The starting design is a nanobody that sits against a largely helical surface of a DNA-packaging protein from Oscillospiraceae, using its three CDR loops and part of its framework. All structures and binding effects described here are inferred by computation, not observed in experiments.

Target sequence: MLTVQDLRAYLRLTSDKLDQEIQDTMDAAKLDLASAGMNDVDNALVDMAIKLYARWKFNYADKADQYRRDYQELKAALALVYPQGEEDQNV

Starting nanobody sequence: QVQLVESGGGLVQAGGSLRLSCAASGSISSMLLVGWYRQAPGKQRELVAAIRSKGKANYADSVKGRFTLSRDNAKNTVYLQMNSLKPEDTAVYYCNVLLRVFYWGQGTQVTVSS

Predicted structure:
């Protein structure tokens, strides 16, 4: 499970002053992924998507555009590898 | 830091087959996701097949039943077997992998003549 402390380290922040902003960012990423069909999915790909989203929103290393593109690419790929309609359709 | 080399493209008649290869400079078993994309002239790049590190392969509807993604972890190579090719499959085909960011190959041209 990805934590605020994990993202703080991933963003190379050394204090907890931004922990609420990090939590809000994690929550926003989870909501965006849920709208793409990633409800209740807990795996390494979802964790990576949240990491890319956080680096995008915090403009990590002044490369927000790269992280935005990779986040959006991963979100599209997640829709293929976890299609929302995998449950059997009612007859 | 991860280098990808696609190969196996070429000219083929409709109904024919090609096998694309994507050789990686790192272990493909450590990649979170491996994908094949294509881009036809004047169109946006589209994902056609993807495989998670431990999952089954998944396919876009336009290629399902005709294309098969497989991997050989010992050779660090991913394959795309393309059967029953159609002229609309004509495109540059790219592989990519996800580690911490996406890495892309240079692409290989596939041309399907009628």

Residues are numbered sequentially along each chain, not by an antibody scheme. In CDR1, Leu32 and Leu33 rest against target Leu45, and Leu32 also reaches target Met48. In CDR2, Arg52 lies along target Leu45, Val81 and Tyr82, hydrogen bonding to the tyrosine, while Asn58 meets target Leu80 and Val81. In CDR3, Leu98 contacts target Met48 and Leu74, and Phe102 covers target Asp70, Glu73 and Leu74, with a backbone hydrogen bond to Asp70. From the framework, Tyr37 hydrogen bonds to target Glu73, Trp104 leans on the same residue, and Leu47 meets target Ala77 and Leu80.

Each round alters the current lead, meaning the best nanobody so far, beginning with this design.

Under p.Val101Glu in CDR3, the interface is predicted to become weaker. The valine only grazes target Gln66, Tyr67 and Asp70, whereas the glutamate hydrogen bonds to Gln66. That bond may not repay the cost of bringing a negative charge near target Asp70. Val101 stays.

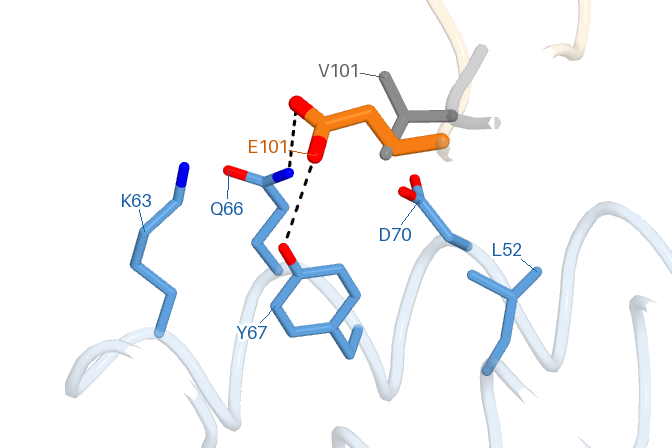
Substitution p.Val101Glu near target Gln66, Tyr67 and Asp70, with the old side chain gray, the new one orange and target residues blue. Only one of the repeated predictions is pictured each time, with dashes for its possible hydrogen bonds; the text goes by what most predictions agree on, which may be fewer bonds.

Following p.Phe102Met, the target is expected to be bound far worse than by the current lead. Methionine still reaches target Asp70 and Leu74 and adds target Leu52, but loses the Glu73 contact and the backbone bond to Asp70. Binder Tyr37 shifts its hydrogen bond to the backbone of Glu73, and the CDR1 contacts rearrange. A flexible chain seems a poor replacement for a broad, rigid ring, so Phe102 stays.

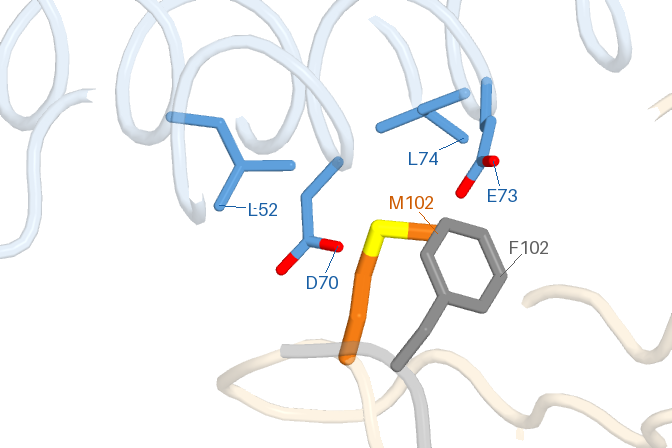
Substitution p.Phe102Met beside target Leu52, Asp70, Glu73 and Leu74.

The binder is next altered by p.Arg52Asp in CDR2, and its modelled grip tightens. Aspartate keeps the hydrogen bond to target Tyr82 while giving up target Leu45 and Val81. Binder Leu32 and Asn58 also lose some contact, but binder Lys54 now forms a salt bridge with target Asp42, and binder Lys56 settles against target Val81 and Tyr82. Replacing a bulky cation with a short anion plausibly lets these lysines approach. This variant becomes the current lead.

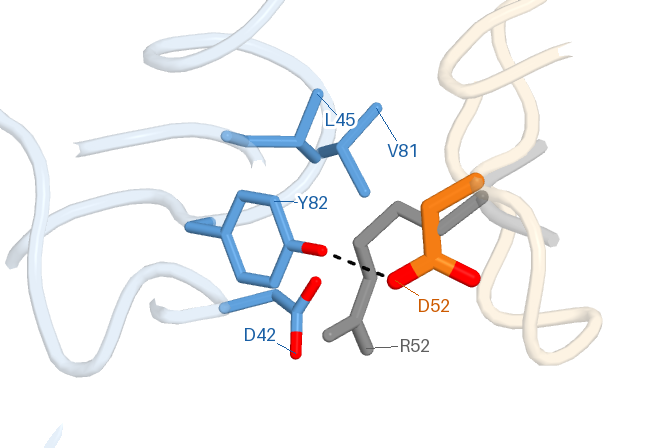
Substitution p.Arg52Asp among target Asp42, Leu45, Val81 and Tyr82.

From what the model says, p.Leu32Phe together with p.Val101His likely diminishes binding. Phenylalanine contacts target Met48 just as leucine does, histidine brushes only target Gln66, and binder Leu33 loses target Leu45. Neither larger side chain finds a new partner, although this round cannot apportion the loss between them. Both are set aside.

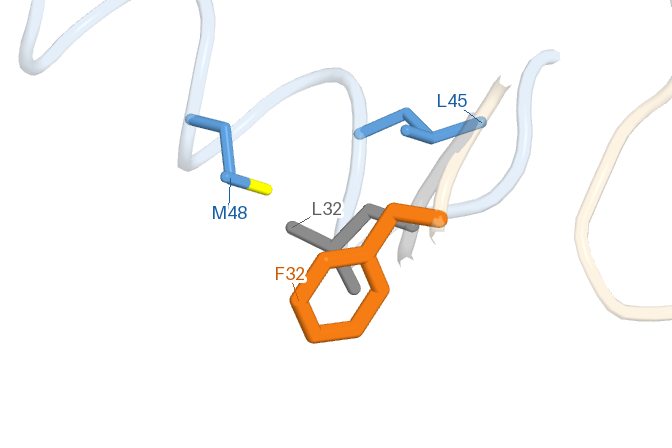
Substitution p.Leu32Phe, one of this round's pair, near target Leu45 and Met48.

Computationally, the binder carrying p.Ala50Val in CDR2 compares very unfavorably with the current lead. Alanine sits just within reach of target Leu80 and Val81, and valine presses against both. More hydrophobic contact would ordinarily look helpful, so the contacts alone do not explain this. A branched side chain may crowd a gap that suits a methyl group. Ala50 stays.

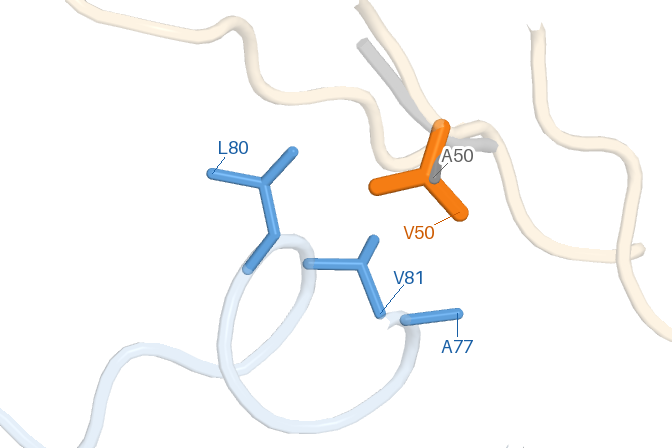
Substitution p.Ala50Val facing target Ala77, Leu80 and Val81.

When placed in the current lead, p.Lys54Ser shifts predicted binding sharply for the worse. The salt bridge to target Asp42 disappears, serine finds no lasting partner, and binder Leu32 slips off target Met48. Serine is polar, but it lacks the reach and charge that presumably let lysine hold this target loop. Lys54 stays.

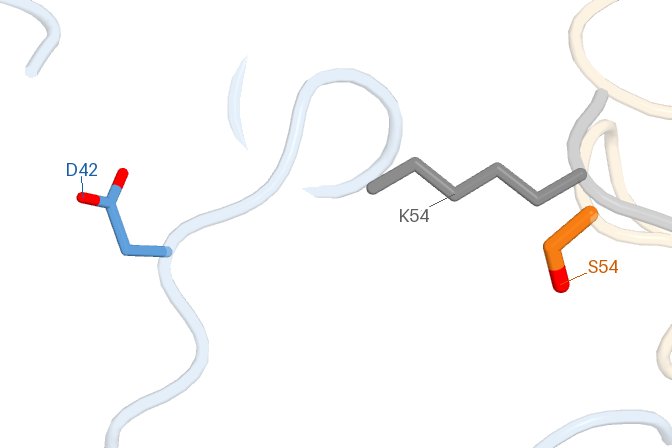
Substitution p.Lys54Ser near target Asp42.

Under p.Val101Ile, the computed interface becomes neither stronger nor weaker. Isoleucine skims target Gln66 and Asp70, much as valine does, so its extra carbon appears to find little to bury. Elsewhere, binder Asp52 comes close to the like charge of target Asp42. The current lead is unchanged.

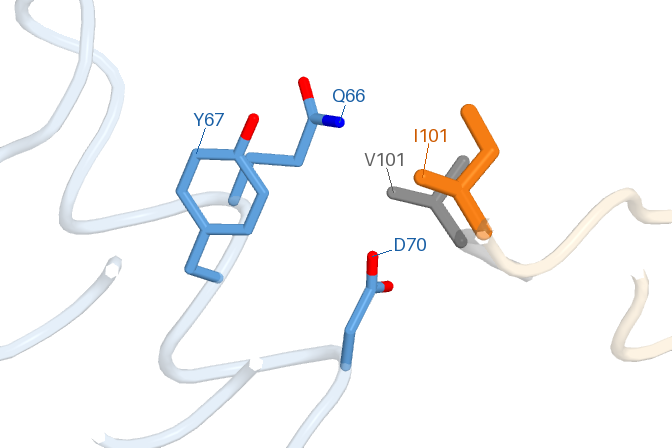
Substitution p.Val101Ile near target Gln66, Tyr67 and Asp70.

Following p.Asp52Ser, the target is predicted to be held much less well. Serine gives up the hydrogen bond to target Tyr82 and scarcely reaches the ring. The losses spread to binder Leu32, Leu98 and Phe102, which part from target Met48, Leu74 and Glu73, respectively. Merely being smaller than arginine is not enough here, and the bond to Tyr82 probably matters. Asp52 stays.

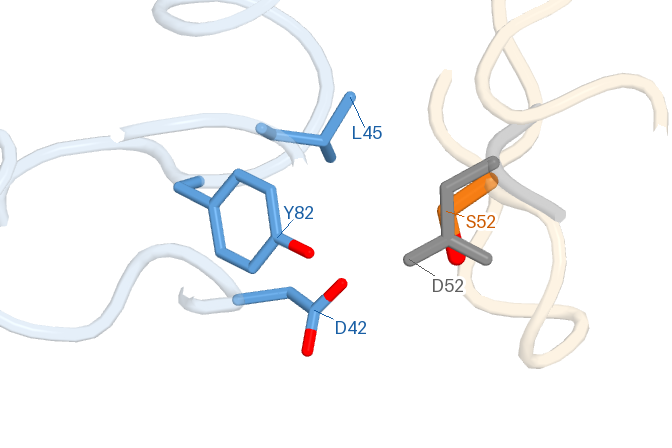
Substitution p.Asp52Ser near target Asp42, Leu45 and Tyr82.

The binder is then altered by p.Phe102Leu, which loosens its predicted grip. Leucine touches target Leu52 and Asp70 but leaves Glu73 and Leu74. Binder Tyr37 again moves to the backbone of target Glu73, and CDR1 trades target Leu45 and Met48 for Leu78. A new salt bridge from binder Arg45 to Glu73 does not make up the difference. As with methionine, hydrophobicity without the ring seems insufficient, and Phe102 stays.

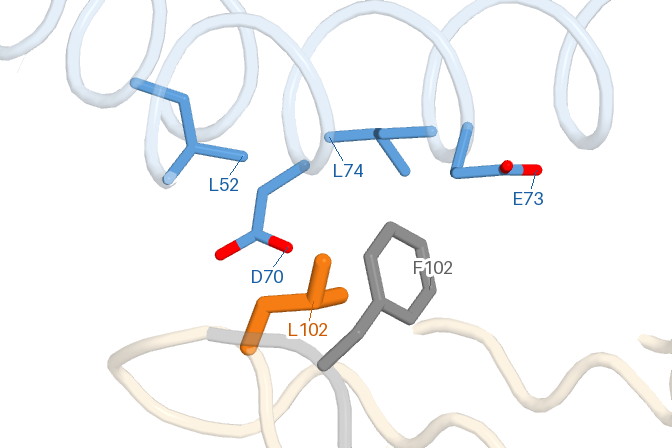
Substitution p.Phe102Leu beside target Leu52, Asp70, Glu73 and Leu74.

The model suggests that p.Asn58Tyr in CDR2 has little net effect on binding. In the current lead, asparagine hydrogen bonds to the backbone of target Leu80. Tyrosine exchanges that bond for contact spanning Leu80 and Val81. Binder Leu32, Arg45 and Val101 gain target Leu45, Glu73 and Tyr67, respectively, while binder Lys54 loses its salt bridge and binder Asp52 lies less snugly against target Tyr82. Gains and losses apparently cancel, and Asn58 stays.

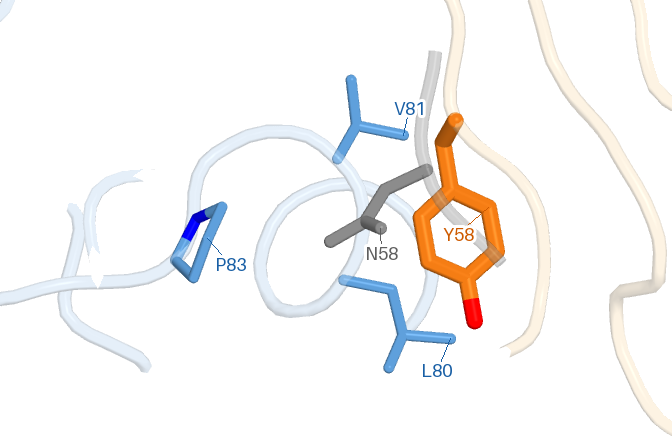
Substitution p.Asn58Tyr near target Leu80, Val81 and Pro83.

In the calculations, the binder carrying p.Lys54Leu binds far less favorably than the current lead. Like serine, leucine makes no steady contact with the target, and both the salt bridge to target Asp42 and binder Leu32's hold on target Met48 vanish. Similar results from a polar and a hydrophobic replacement point to the positive charge as the useful feature. Lys54 stays.

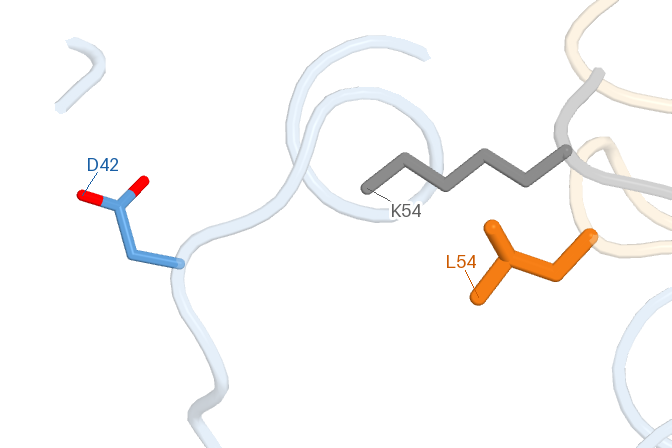
Substitution p.Lys54Leu near target Asp42.

Introduced into CDR1, p.Leu33Val leaves predicted binding about where it was. The shorter side chain still meets target Leu45, which may be all this position needs to do. Binder Tyr37, Leu47 and Asp52 fit less closely against target Glu73, Ala77 and Tyr82, respectively, at no clear cost. With nothing gained, Leu33 stays.

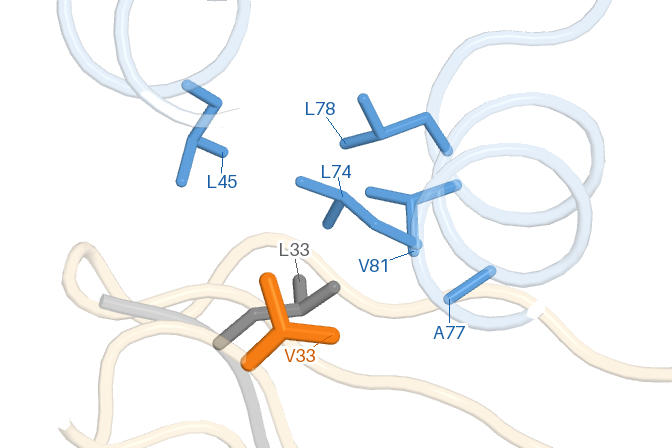
Substitution p.Leu33Val among target Leu45, Leu74, Ala77, Leu78 and Val81.

Under p.Tyr59Met in CDR2, the interface is predicted to become stronger. Tyrosine and methionine both make only glancing contact with target Leu80, and nothing else changes at the interface, so the contacts offer no explanation. Met59 is carried forward in the new current lead.

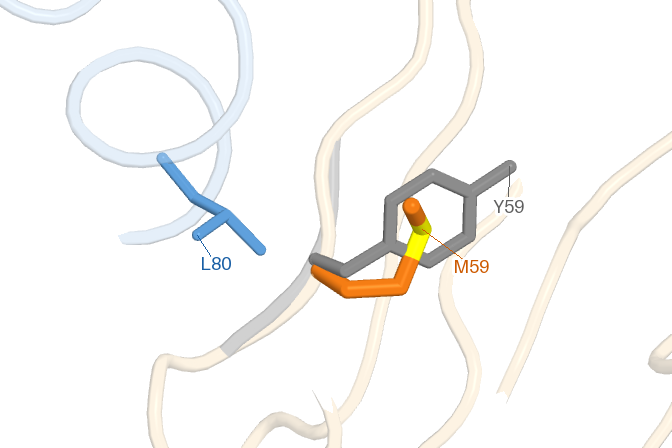
Substitution p.Tyr59Met near target Leu80.

Following p.Leu98Phe and p.Phe102Leu together, the target is expected to be bound worse than by the current lead. The ring at binder position 98 keeps target Met48 and Leu74 and adds Glu73. Leucine at 102 keeps target Asp70 and Glu73 but loses Leu74 and the backbone bond. Since p.Phe102Leu is unfavorable alone, it may account for the decline, and a ring elsewhere in CDR3 does not rescue it. Neither substitution is kept.

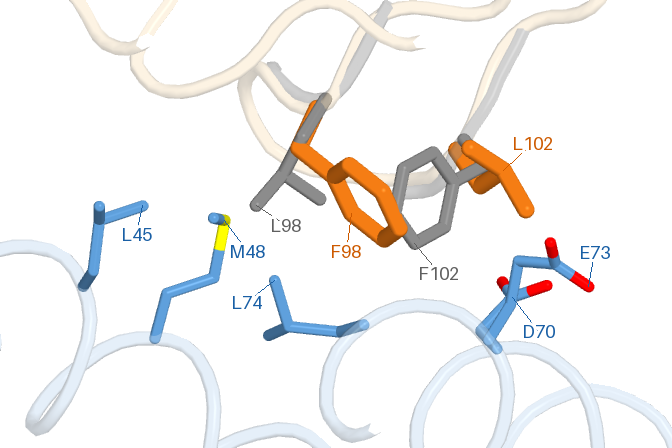
Substitutions p.Leu98Phe and p.Phe102Leu near target Met48, Asp70, Glu73 and Leu74.

The binder is altered by p.Lys54Thr and p.Asn96Tyr, and its computed grip loosens greatly. Threonine cannot maintain the salt bridge to target Asp42. At binder position 96 in CDR3, a faint touch on target Glu73 becomes an equally faint one on Ala77. The earlier Lys54 variants make the lost charge the likely cause, leaving the tyrosine's own effect unknown. Both are dropped.

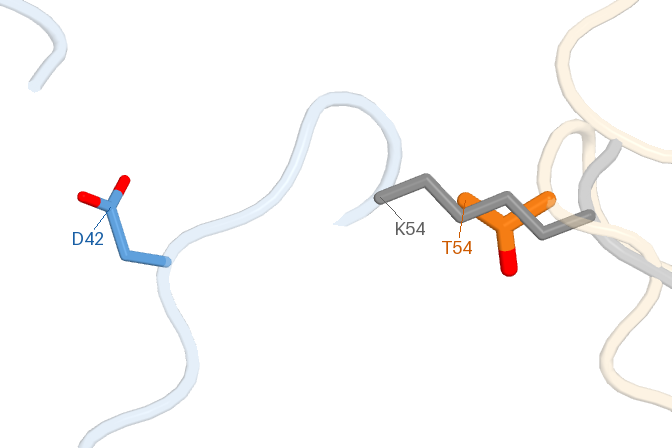
Substitution p.Lys54Thr, one of this round's pair, near target Asp42.

According to the model, p.Asp52Arg, which restores the starting residue, likely weakens binding. Arginine hydrogen bonds to target Tyr82 and regains target Leu45 and Val81, and binder Leu32 and Asn58 recover their old contacts. However, binder Lys54 loses target Asp42, and binder Lys56 leaves Val81 and Tyr82. This mirror image of the earlier round suggests that position 52 should be judged partly by what it lets its neighbors do. Asp52 stays.

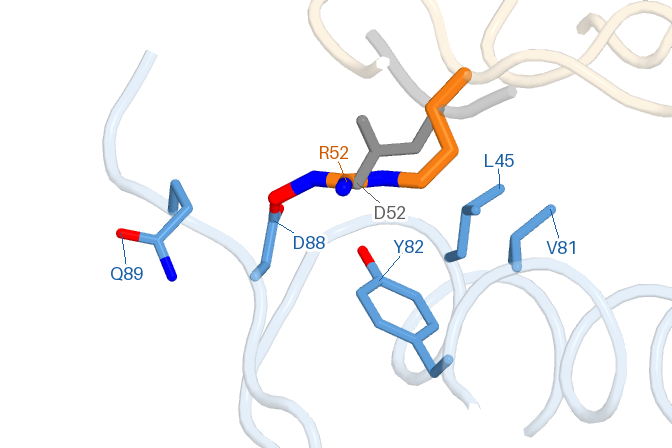
Substitution p.Asp52Arg near target Leu45, Val81 and Tyr82.

Computationally, the binder carrying p.Leu32Phe and p.Arg100Asp compares favorably with the current lead. Phenylalanine keeps target Met48 and now extends to target Ala44. In CDR3, aspartate brushes target Met48 and Leu52, as arginine does, and also target Tyr10. Wider hydrophobic coverage may help, but Phe32 also appears in an unfavorable pair and neither substitution is tested alone, so the gain belongs to the combination. Both are kept.

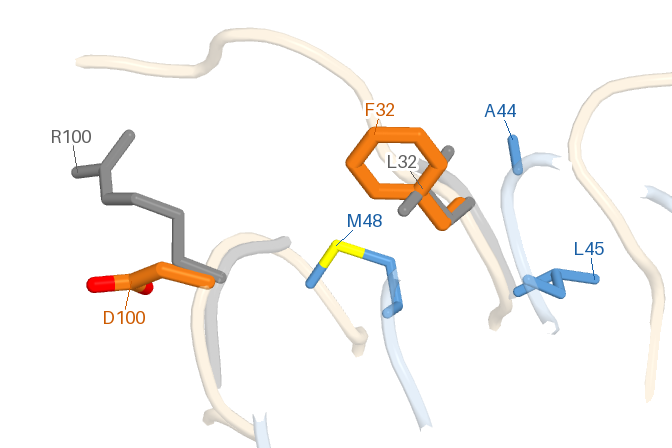
Substitutions p.Leu32Phe and p.Arg100Asp, with target Ala44, Leu45 and Met48.

The best design overall thus carries p.Leu32Phe, p.Arg52Asp, p.Tyr59Met and p.Arg100Asp. It is predicted to bind far better than the starting design, with a confidently modelled interface in which binder Arg45 also pairs with target Glu73 and binder Val101 rests against target Tyr67.

Final nanobody sequence: QVQLVESGGGLVQAGGSLRLSCAASGSISSMFLVGWYRQAPGKQRELVAAIDSKGKANMADSVKGRFTLSRDNAKNTVYLQMNSLKPEDTAVYYCNVLLDVFYWGQGTQVTVSS

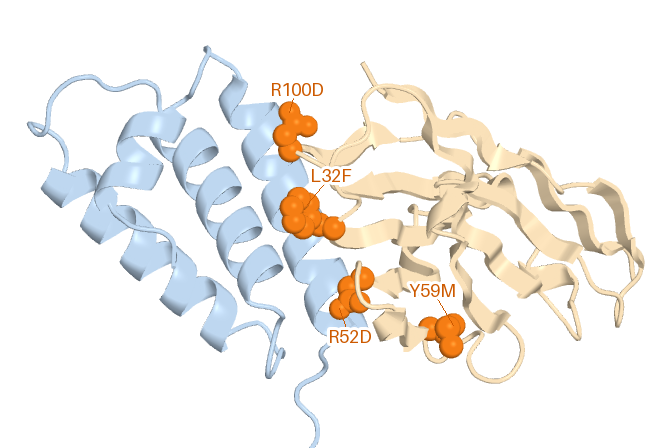
The whole final complex, with the target pale blue, the binder pale orange and the side chains that differ from the start as orange spheres.

Against this target, the predictions favor a hydrophobic center with polar anchors around it. Nonpolar side chains at binder positions 32, 33 and 98 cover target Ala44, Leu45, Met48 and Leu74, with leucine or valine serving at 33. Position 102 does best with phenylalanine's ring across target Asp70, Glu73 and Leu74. Framework Tyr37, Arg45 and Trp104 surround target Glu73 and Leu47 covers target Ala77 and Leu80, although none of these binder residues is varied.

In CDR2, the predictions favor aspartate at 52, hydrogen bonded to target Tyr82, with a positively charged lysine at 54 reaching target Asp42 and Lys56 lying along target Val81 and Tyr82. Position 58 accepts asparagine or tyrosine against target Leu80. Methionine at 59 is preferred for reasons the contacts do not reveal, and Phe32 and Asp100 are supported only as a pair.

The predictions argue against removing the charge at binder position 54, placing serine or arginine at 52, replacing the ring at 102 with methionine or leucine, enlarging Ala50 to valine, or putting glutamate at 101, where valine or isoleucine suffices.